Client: What surface does this antibody Fv cover on its target, the thiamine biosynthesis protein ThiS from Ruminobacter?

Target sequence: MIVFVNDEKVETSASSLEELLSGLQGLPEYYSVAVNDEIVPRGTYASCVLKENDCITVFAFMQGG

Starting Fv: VH: EVQLVQSGAEVKKPGSSVKVSCKASGGTSRSYVDSWVRQAPGQGLEWMGAIIPKGGRTNYAQKFQGRVTITADESTSTAYMELSSLRSEDTAVYYCARGDGYLLAPDYWGQGTLVTVSS VL: NFMLTQPHSVSESPGKTVTISCTRSSGKSGIFAIQWYQQRPGSAPTTVIYENITRYSGVPDRFSGSIDSSSNSASLTISGLKTEDEADYYCQSYDFTEELHVFGGGTKLTVL

Predicted complex (target, then binder):
Amino acid sequence: MIVFVNDEKVETSASSLEELLSGLQGLPEYYSVAVNDEIVPRGTYASCVLKENDCITVFAFMQGG
Amino acid sequence: EVQLVQSGAEVKKPGSSVKVSCKASGGTSRSYVDSWVRQAPGQGLEWMGAIIPKGGRTNYAQKFQGRVTITADESTSTAYMELSSLRSEDTAVYYCARGDGYLLAPDYWGQGTLVTVSS
Amino acid sequence: NFMLTQPHSVSESPGKTVTISCTRSSGKSGIFAIQWYQQRPGSAPTTVIYENITRYSGVPDRFSGSIDSSSNSASLTISGLKTEDEADYYCQSYDFTEELHVFGGGTKLTVL
């Protein structure tokens, strides 16, 4: 299926948000995720079922101090 | 767990400035948002501004633009809020609040600092 | 940026259920994540609910959160009301576009 991660098209076989995120490279240690503009609580990623064309926003703090 | 301890109560004259400190301990996150929120007697919570984690940027509520300065000293784990040109309407409890490793909300609050502005 | 609107006060008897609403005026960012705080007199606020529905550690399960994204609204529901629940309740959200925190005006809960 096709989803969008930070506006980039991603073709994936993942069925859950947790599966998708585990396959992404370069994720920082701490981040938050929204699916279609709704925040997904961290403990619920495995139960978040992906749909075709879902818009996934991953945002994180940057070290810059 | 993060603990936030604020400086003590202050009594100020109109036209002066106040600088409230907020010392953090116990937290291990390198990313955080430190907000300042005030509450006038019998009133609601009023967000004044914050230091935003990305680039150490500050953002202020329009109402306080030009009067508030929020700073941080990472070497002492202390944030500061300075409010200038004080008026009697600035009498309030001033809270620091931290979203430690969490952008969307503060979840650790200081004990509050009463600032009284009277002539 | 947006505003969060709450009723000024609500009241209900012990053992009953109360719902406190929080309505966002607009959501240009689209992200809808509501936090709820309890403030007892003379104390700093404490978190009750974060990310719309998640109870903060140590909060009884008689406190629950819900959202209706299509109407830009959230609700805090307290069942089995106790006199200790008498407090001010604030909703809060983050404006991702403006990078600032927004608090609702607060709701005084009276338990009669």

Consultant: It covers a largely hydrophobic patch of strands and loops. The light chain (LC) lies over target A34, D37, I39 and F59, and the heavy chain (HC) meets I39, F59 and F61. Binder residues carry HC or LC, numbered sequentially along each chain; all others are the target's. Structures and outcomes alike come from computation, not measurement.

Client: Is LC G30→N harmful or helpful to the complex?

Consultant: Neither; it is predicted to be roughly neutral against the reference, meaning the best design so far. This CDR-L1 glycine only grazes target D37. The variant cannot be placed reliably, so the asparagine's contacts are unknown. The starting design remains the reference.

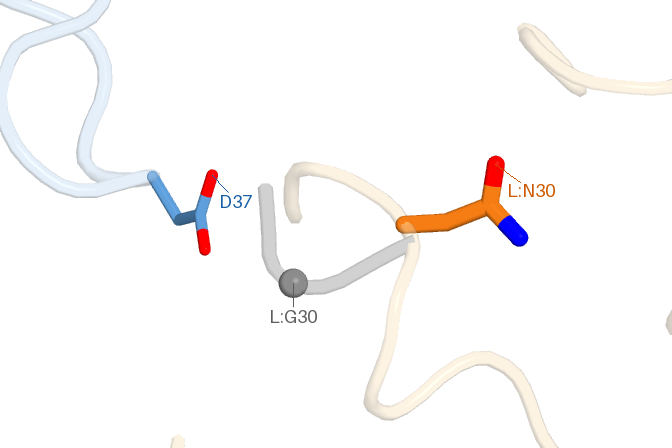
LC G30→N beside target D37, with the old side chain gray, the new one orange and target residues blue. Each close-up shows one of several predicted models, with close polar atoms joined by dashes; only those that persist from model to model count as bonds in the text.

Client: Should I expect HC P53→Y to boost binding?

Consultant: No, expect no change. Neither proline nor tyrosine makes lasting contact with the target from this CDR-H2 position, so the aromatic ring apparently has nothing to work with. Proline stays.

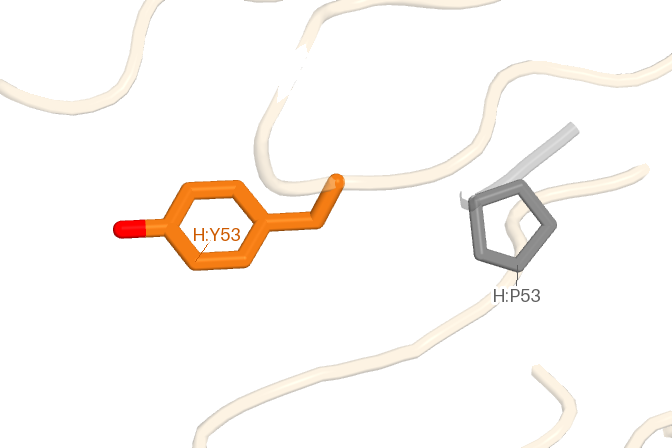
HC P53→Y, with the old binder laid onto the new pose and no target residue near enough to draw.

Client: Does the HC G101→W variant retain, exceed or fall short of the reference's binding?

Consultant: It is predicted to retain it. The CDR-H3 glycine brushes target F61. The tryptophan variant has no dependable pose, so contacts cannot explain why so much bulk makes so little difference. Glycine stays.

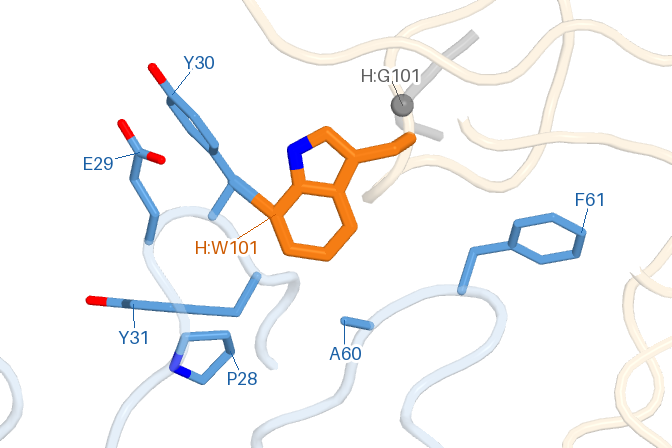
HC G101→W with target E29, Y30, Y31 and F61.

Client: LC I31→K: keep or toss, binding-wise?

Consultant: Toss; predicted binding worsens. This CDR-L1 isoleucine nestles against target A34, D37, I39 and F59. The lysine's placement is uncertain, but a flexible, charged side chain probably suits this mostly nonpolar spot poorly, even with D37 nearby.

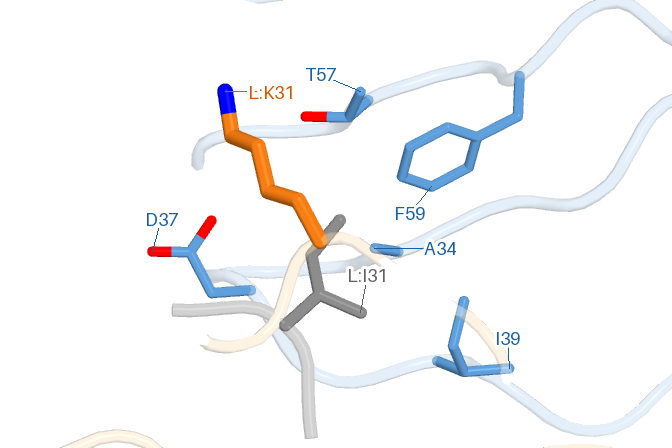
LC I31→K with target A34, D37, I39, T57 and F59.

Client: Does LC I31→D improve complementarity at the interface?

Consultant: No, modelled binding worsens, again without a trustworthy pose. Since both charges do worse, the likely common cause is losing isoleucine's hydrophobic fit against target A34, I39 and F59. Isoleucine stays.

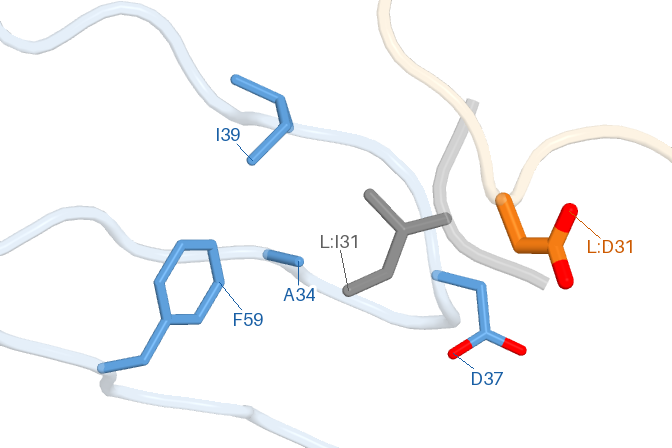
LC I31→D laid onto the reference pose, with target A34, D37, I39 and F59.

Client: After HC G99→E, does the Fv bind more or less avidly?

Consultant: More avidly, the prediction suggests. The CDR-H3 glycine skims target F61, and the glutamate has no consistent target contact, so direct contacts don't explain the gain. Elsewhere, HC R57 gains a hydrogen bond to the backbone of target M62, which may mean the loops settle differently. This variant becomes the reference.

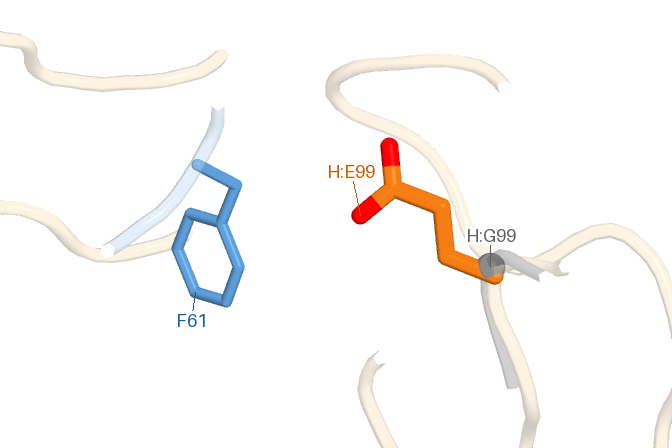
HC G99→E near target F61, with the old binder laid onto the new pose.

Client: Does HC L103→Y harm or help the complex?

Consultant: Neither; the computed effect is about neutral. In the reference, this CDR-H3 leucine rests on target F59. Tyrosine finds no regular partner, and LC E51 loses a hydrogen bond to the backbone of target R42. Why those losses cost so little is unclear. Leucine stays.

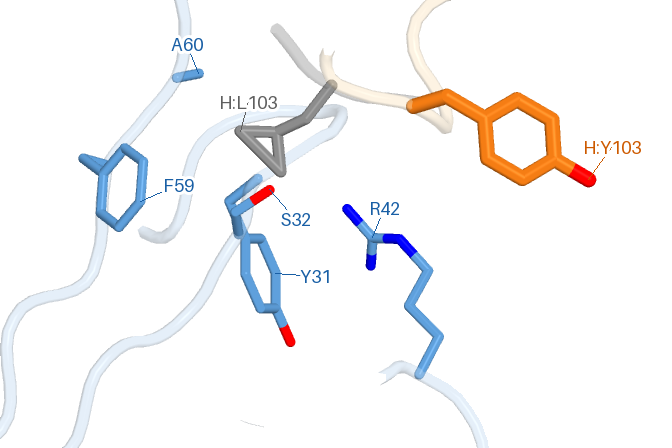
HC L103→Y with target Y31, S32, R42, F59 and A60.

Client: Should I expect a boost from HC T58→S?

Consultant: No, expect much the same binding. Both small hydroxyl residues only just reach target M62 from CDR-H2, so threonine's methyl group seems unimportant. HC Y102 picks up contact with target Y30, without evident benefit. The reference stands.

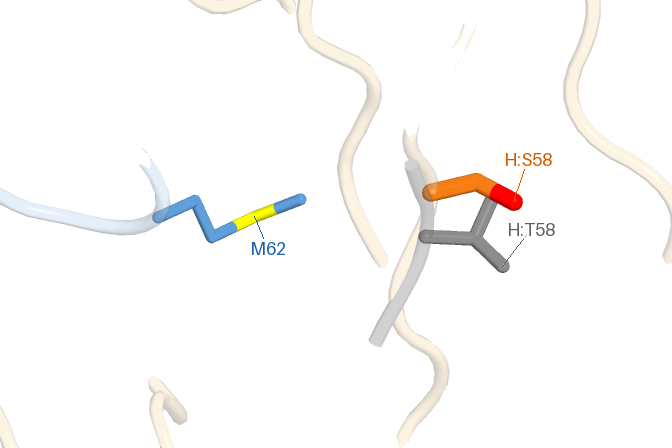
HC T58→S beside target M62.

Client: Tell me whether LC A33→L retains, exceeds or falls short of the reference's binding.

Consultant: It exceeds it in the prediction. The CDR-L1 alanine touches target I39, whereas leucine reaches both I39 and F59, and HC L104 gains contact with target A60. The larger hydrophobic side chain plausibly fills space that alanine leaves open. This swap is carried forward.

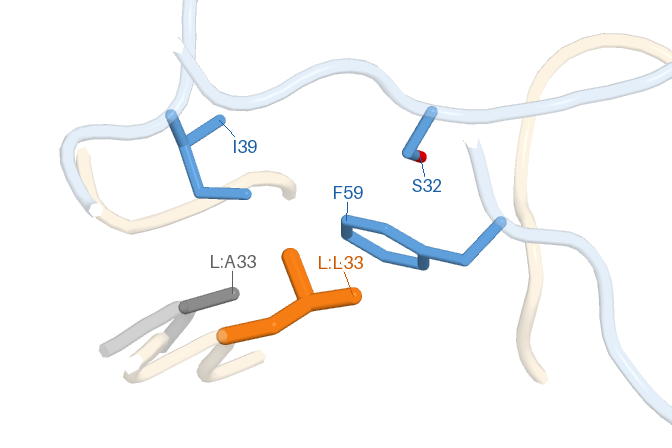
LC A33→L with target S32, I39 and F59.

Client: Keep or toss LC G30→S?

Consultant: Either; computed binding is unaffected. Where glycine hardly meets target D37, serine leans on it and forms a hydrogen bond. Such a bond may simply replace one with water. With asparagine also neutral, this position looks tolerant, and the reference keeps glycine.

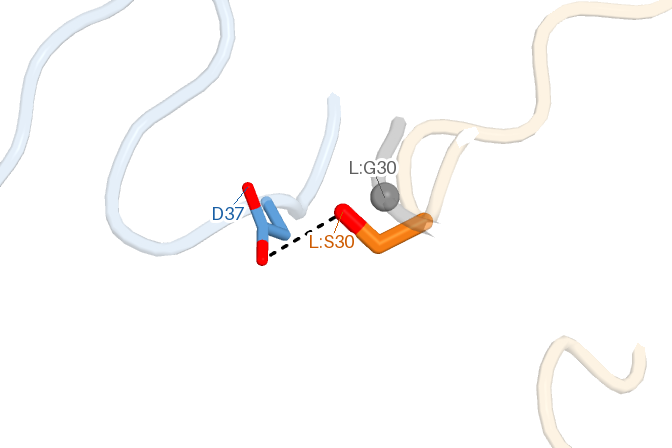
LC G30→S beside target D37.

Client: Does LC E51→K make the interface more complementary?

Consultant: No, predicted binding worsens sharply. In the reference, this CDR-L2 glutamate forms a salt bridge with target R42, hydrogen-bonds to S32 and the R42 backbone, and lies against I39. The variant's pose is unresolved, but lysine cannot accept those hydrogen bonds and would presumably repel the arginine. Glutamate stays.

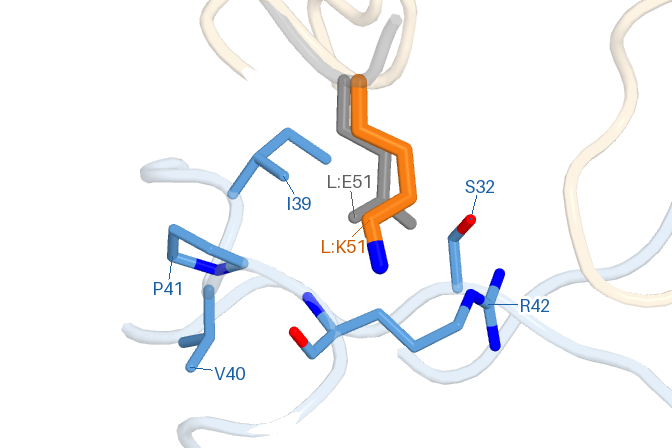
LC E51→K laid onto the reference pose, with target S32, I39 and R42.

Client: With LC Y94→I, is binding more or less avid?

Consultant: More avid, as modelled. The CDR-L3 tyrosine contacts target F61 and hydrogen-bonds to the A60 backbone. Isoleucine gives up that bond but holds on to F61. Meanwhile LC I53 meets target P41 and LC F96 meets A60, while HC A50 leaves F61. The smaller side chain may let the light chain seat more snugly. This is the new reference.

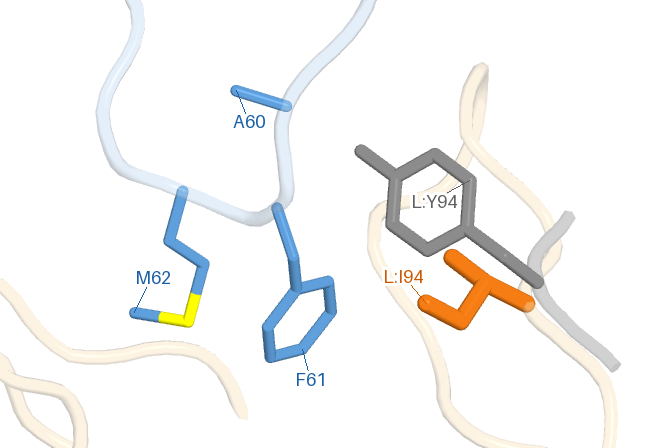
LC Y94→I with target A60, F61 and M62.

Client: Is LC E51→R helpful or harmful?

Consultant: Harmful, by a large predicted margin. Arginine still touches target I39 but loses the salt bridge to R42 and the hydrogen bonds to S32 and R42. The backbones of HC S31 and HC Y102 also lose their bonds to target E29 and R42, respectively, and target Y30 trades contact with HC L104 for HC S31. Both positive replacements do badly, suggesting that the charge facing R42 matters greatly. Glutamate stays.

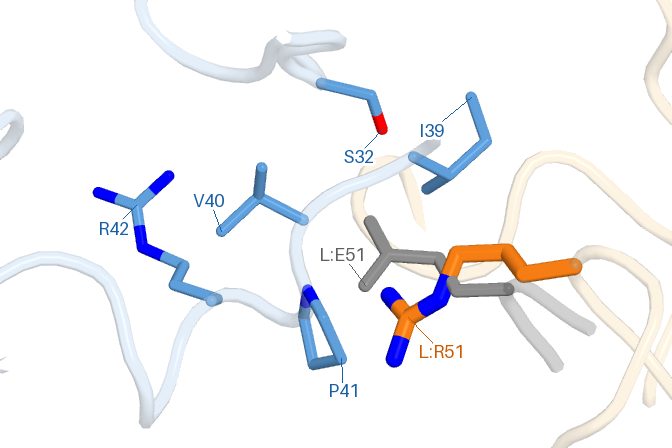
LC E51→R with target S32, I39 and R42.

Client: Should I expect LC L33→D to strengthen binding?

Consultant: No, expect a decline. In the current reference the leucine contacts just target I39, as does aspartate, but a carboxylate probably pays to shed water against that nonpolar side chain. HC L104 also comes away from target Y30 and Y31, while HC S31 meets Y30 but loses its backbone bond to E29. Leucine stays.

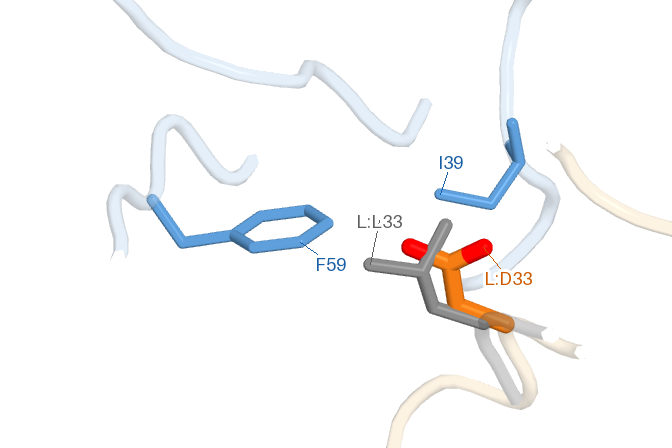
LC L33→D with target I39 and F59.

Client: Does HC I52→M match, exceed or fall short of the reference?

Consultant: Its computed binding exceeds it. The CDR-H2 isoleucine sits against target M62, and the longer, more flexible methionine also reaches Q63. HC V33 gains contact with M62 as HC N59 and LC E99 lose theirs. HC E99, introduced earlier, now rests against target Y30 and hydrogen-bonds to it. The benefit may come from both the reach and this rearrangement. The swap joins the reference.

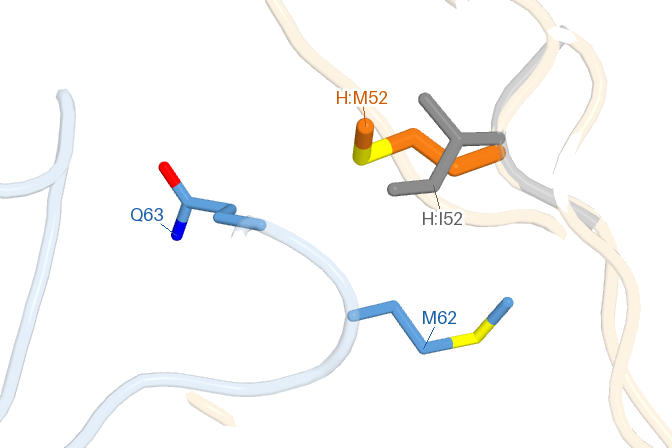
HC I52→M with target M62 and Q63.

Client: HC V33→L: keep or toss?

Consultant: Toss; binding is expected to worsen. Both residues contact target F61 and M62 from CDR-H1. With leucine, however, HC E99 loses its hold on target Y30, and HC S31 its backbone bond to E29. New contacts, from HC W47 to F61 and from HC N59 and LC E99 to M62, apparently don't compensate. The extra bulk may nudge the heavy chain out of position.

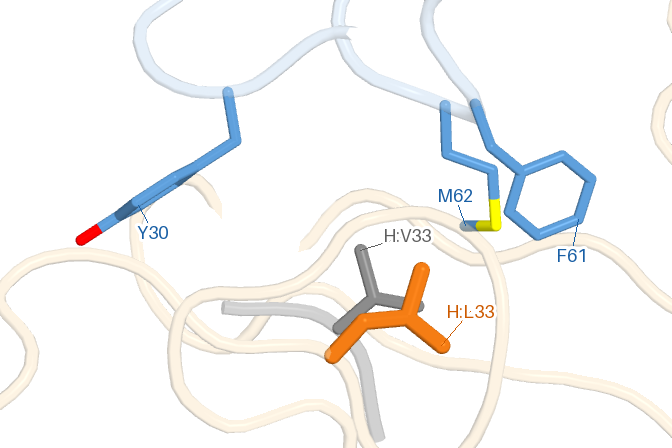
HC V33→L with target Y30, F61 and M62.

Client: Does HC R57→L improve the fit to the target?

Consultant: No, predicted binding is unchanged. This CDR-H2 arginine lies along target M62 and hydrogen-bonds to the backbone at M62 and G64. Leucine keeps only the packing, so those bonds to the target's tail seem to add little on balance. Arginine stays.

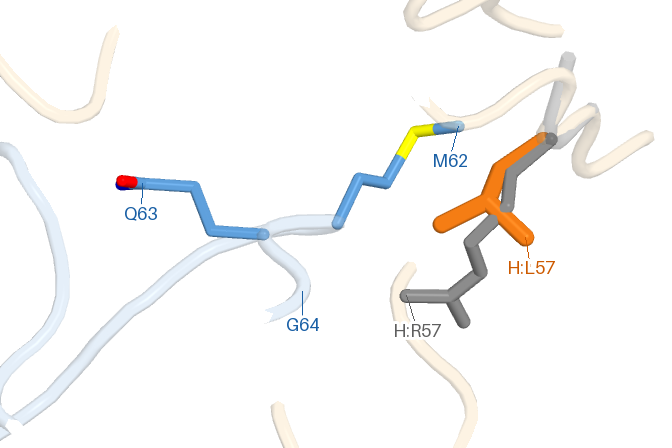
HC R57→L with target M62, Q63 and G64.

Client: Which design is best overall?

Consultant: The one combining HC I52→M, HC G99→E, LC A33→L and LC Y94→I. Its predicted binding is far better than the starting design's, and its interface is modelled with confidence.

Its sequence: VH: EVQLVQSGAEVKKPGSSVKVSCKASGGTSRSYVDSWVRQAPGQGLEWMGAIMPKGGRTNYAQKFQGRVTITADESTSTAYMELSSLRSEDTAVYYCAREDGYLLAPDYWGQGTLVTVSS VL: NFMLTQPHSVSESPGKTVTISCTRSSGKSGIFLIQWYQQRPGSAPTTVIYENITRYSGVPDRFSGSIDSSSNSASLTISGLKTEDEADYYCQSIDFTEELHVFGGGTKLTVL

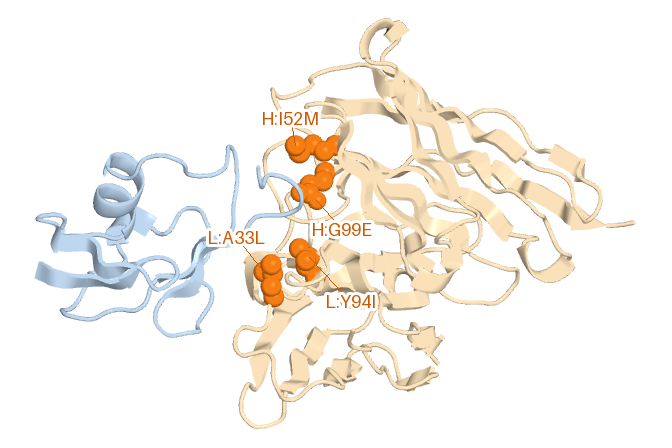
The whole final complex, with the target pale blue, the binder pale orange and side chains that differ from the start as orange spheres.

Client: So what does this target want from a binder?

Consultant: The predictions favor hydrophobic coverage beside an acidic anchor. The anchor is LC E51, facing target S32 and R42. The coverage comes from LC I31 and LC L33 around target I39, HC L104 and LC F96 on F59 and A60, and LC I94 on F61. Size appears to matter: leucine is favored over alanine at LC 33, but valine over leucine at HC 33. Methionine at HC 52 suits target M62 and Q63, and glutamate is favored at HC 99, where it ends up bonding to target Y30.

Above all, they argue against positive charge at LC 51, and also against either charge at LC 31 and aspartate at LC 33. The swaps at LC 30 and at HC 53, 57, 58, 101 and 103 make little difference, even where hydrogen bonds come or go. What the predictions favor is well-fitted nonpolar side chains over target I39, F59, F61 and M62, with the glutamate opposite R42 left in place.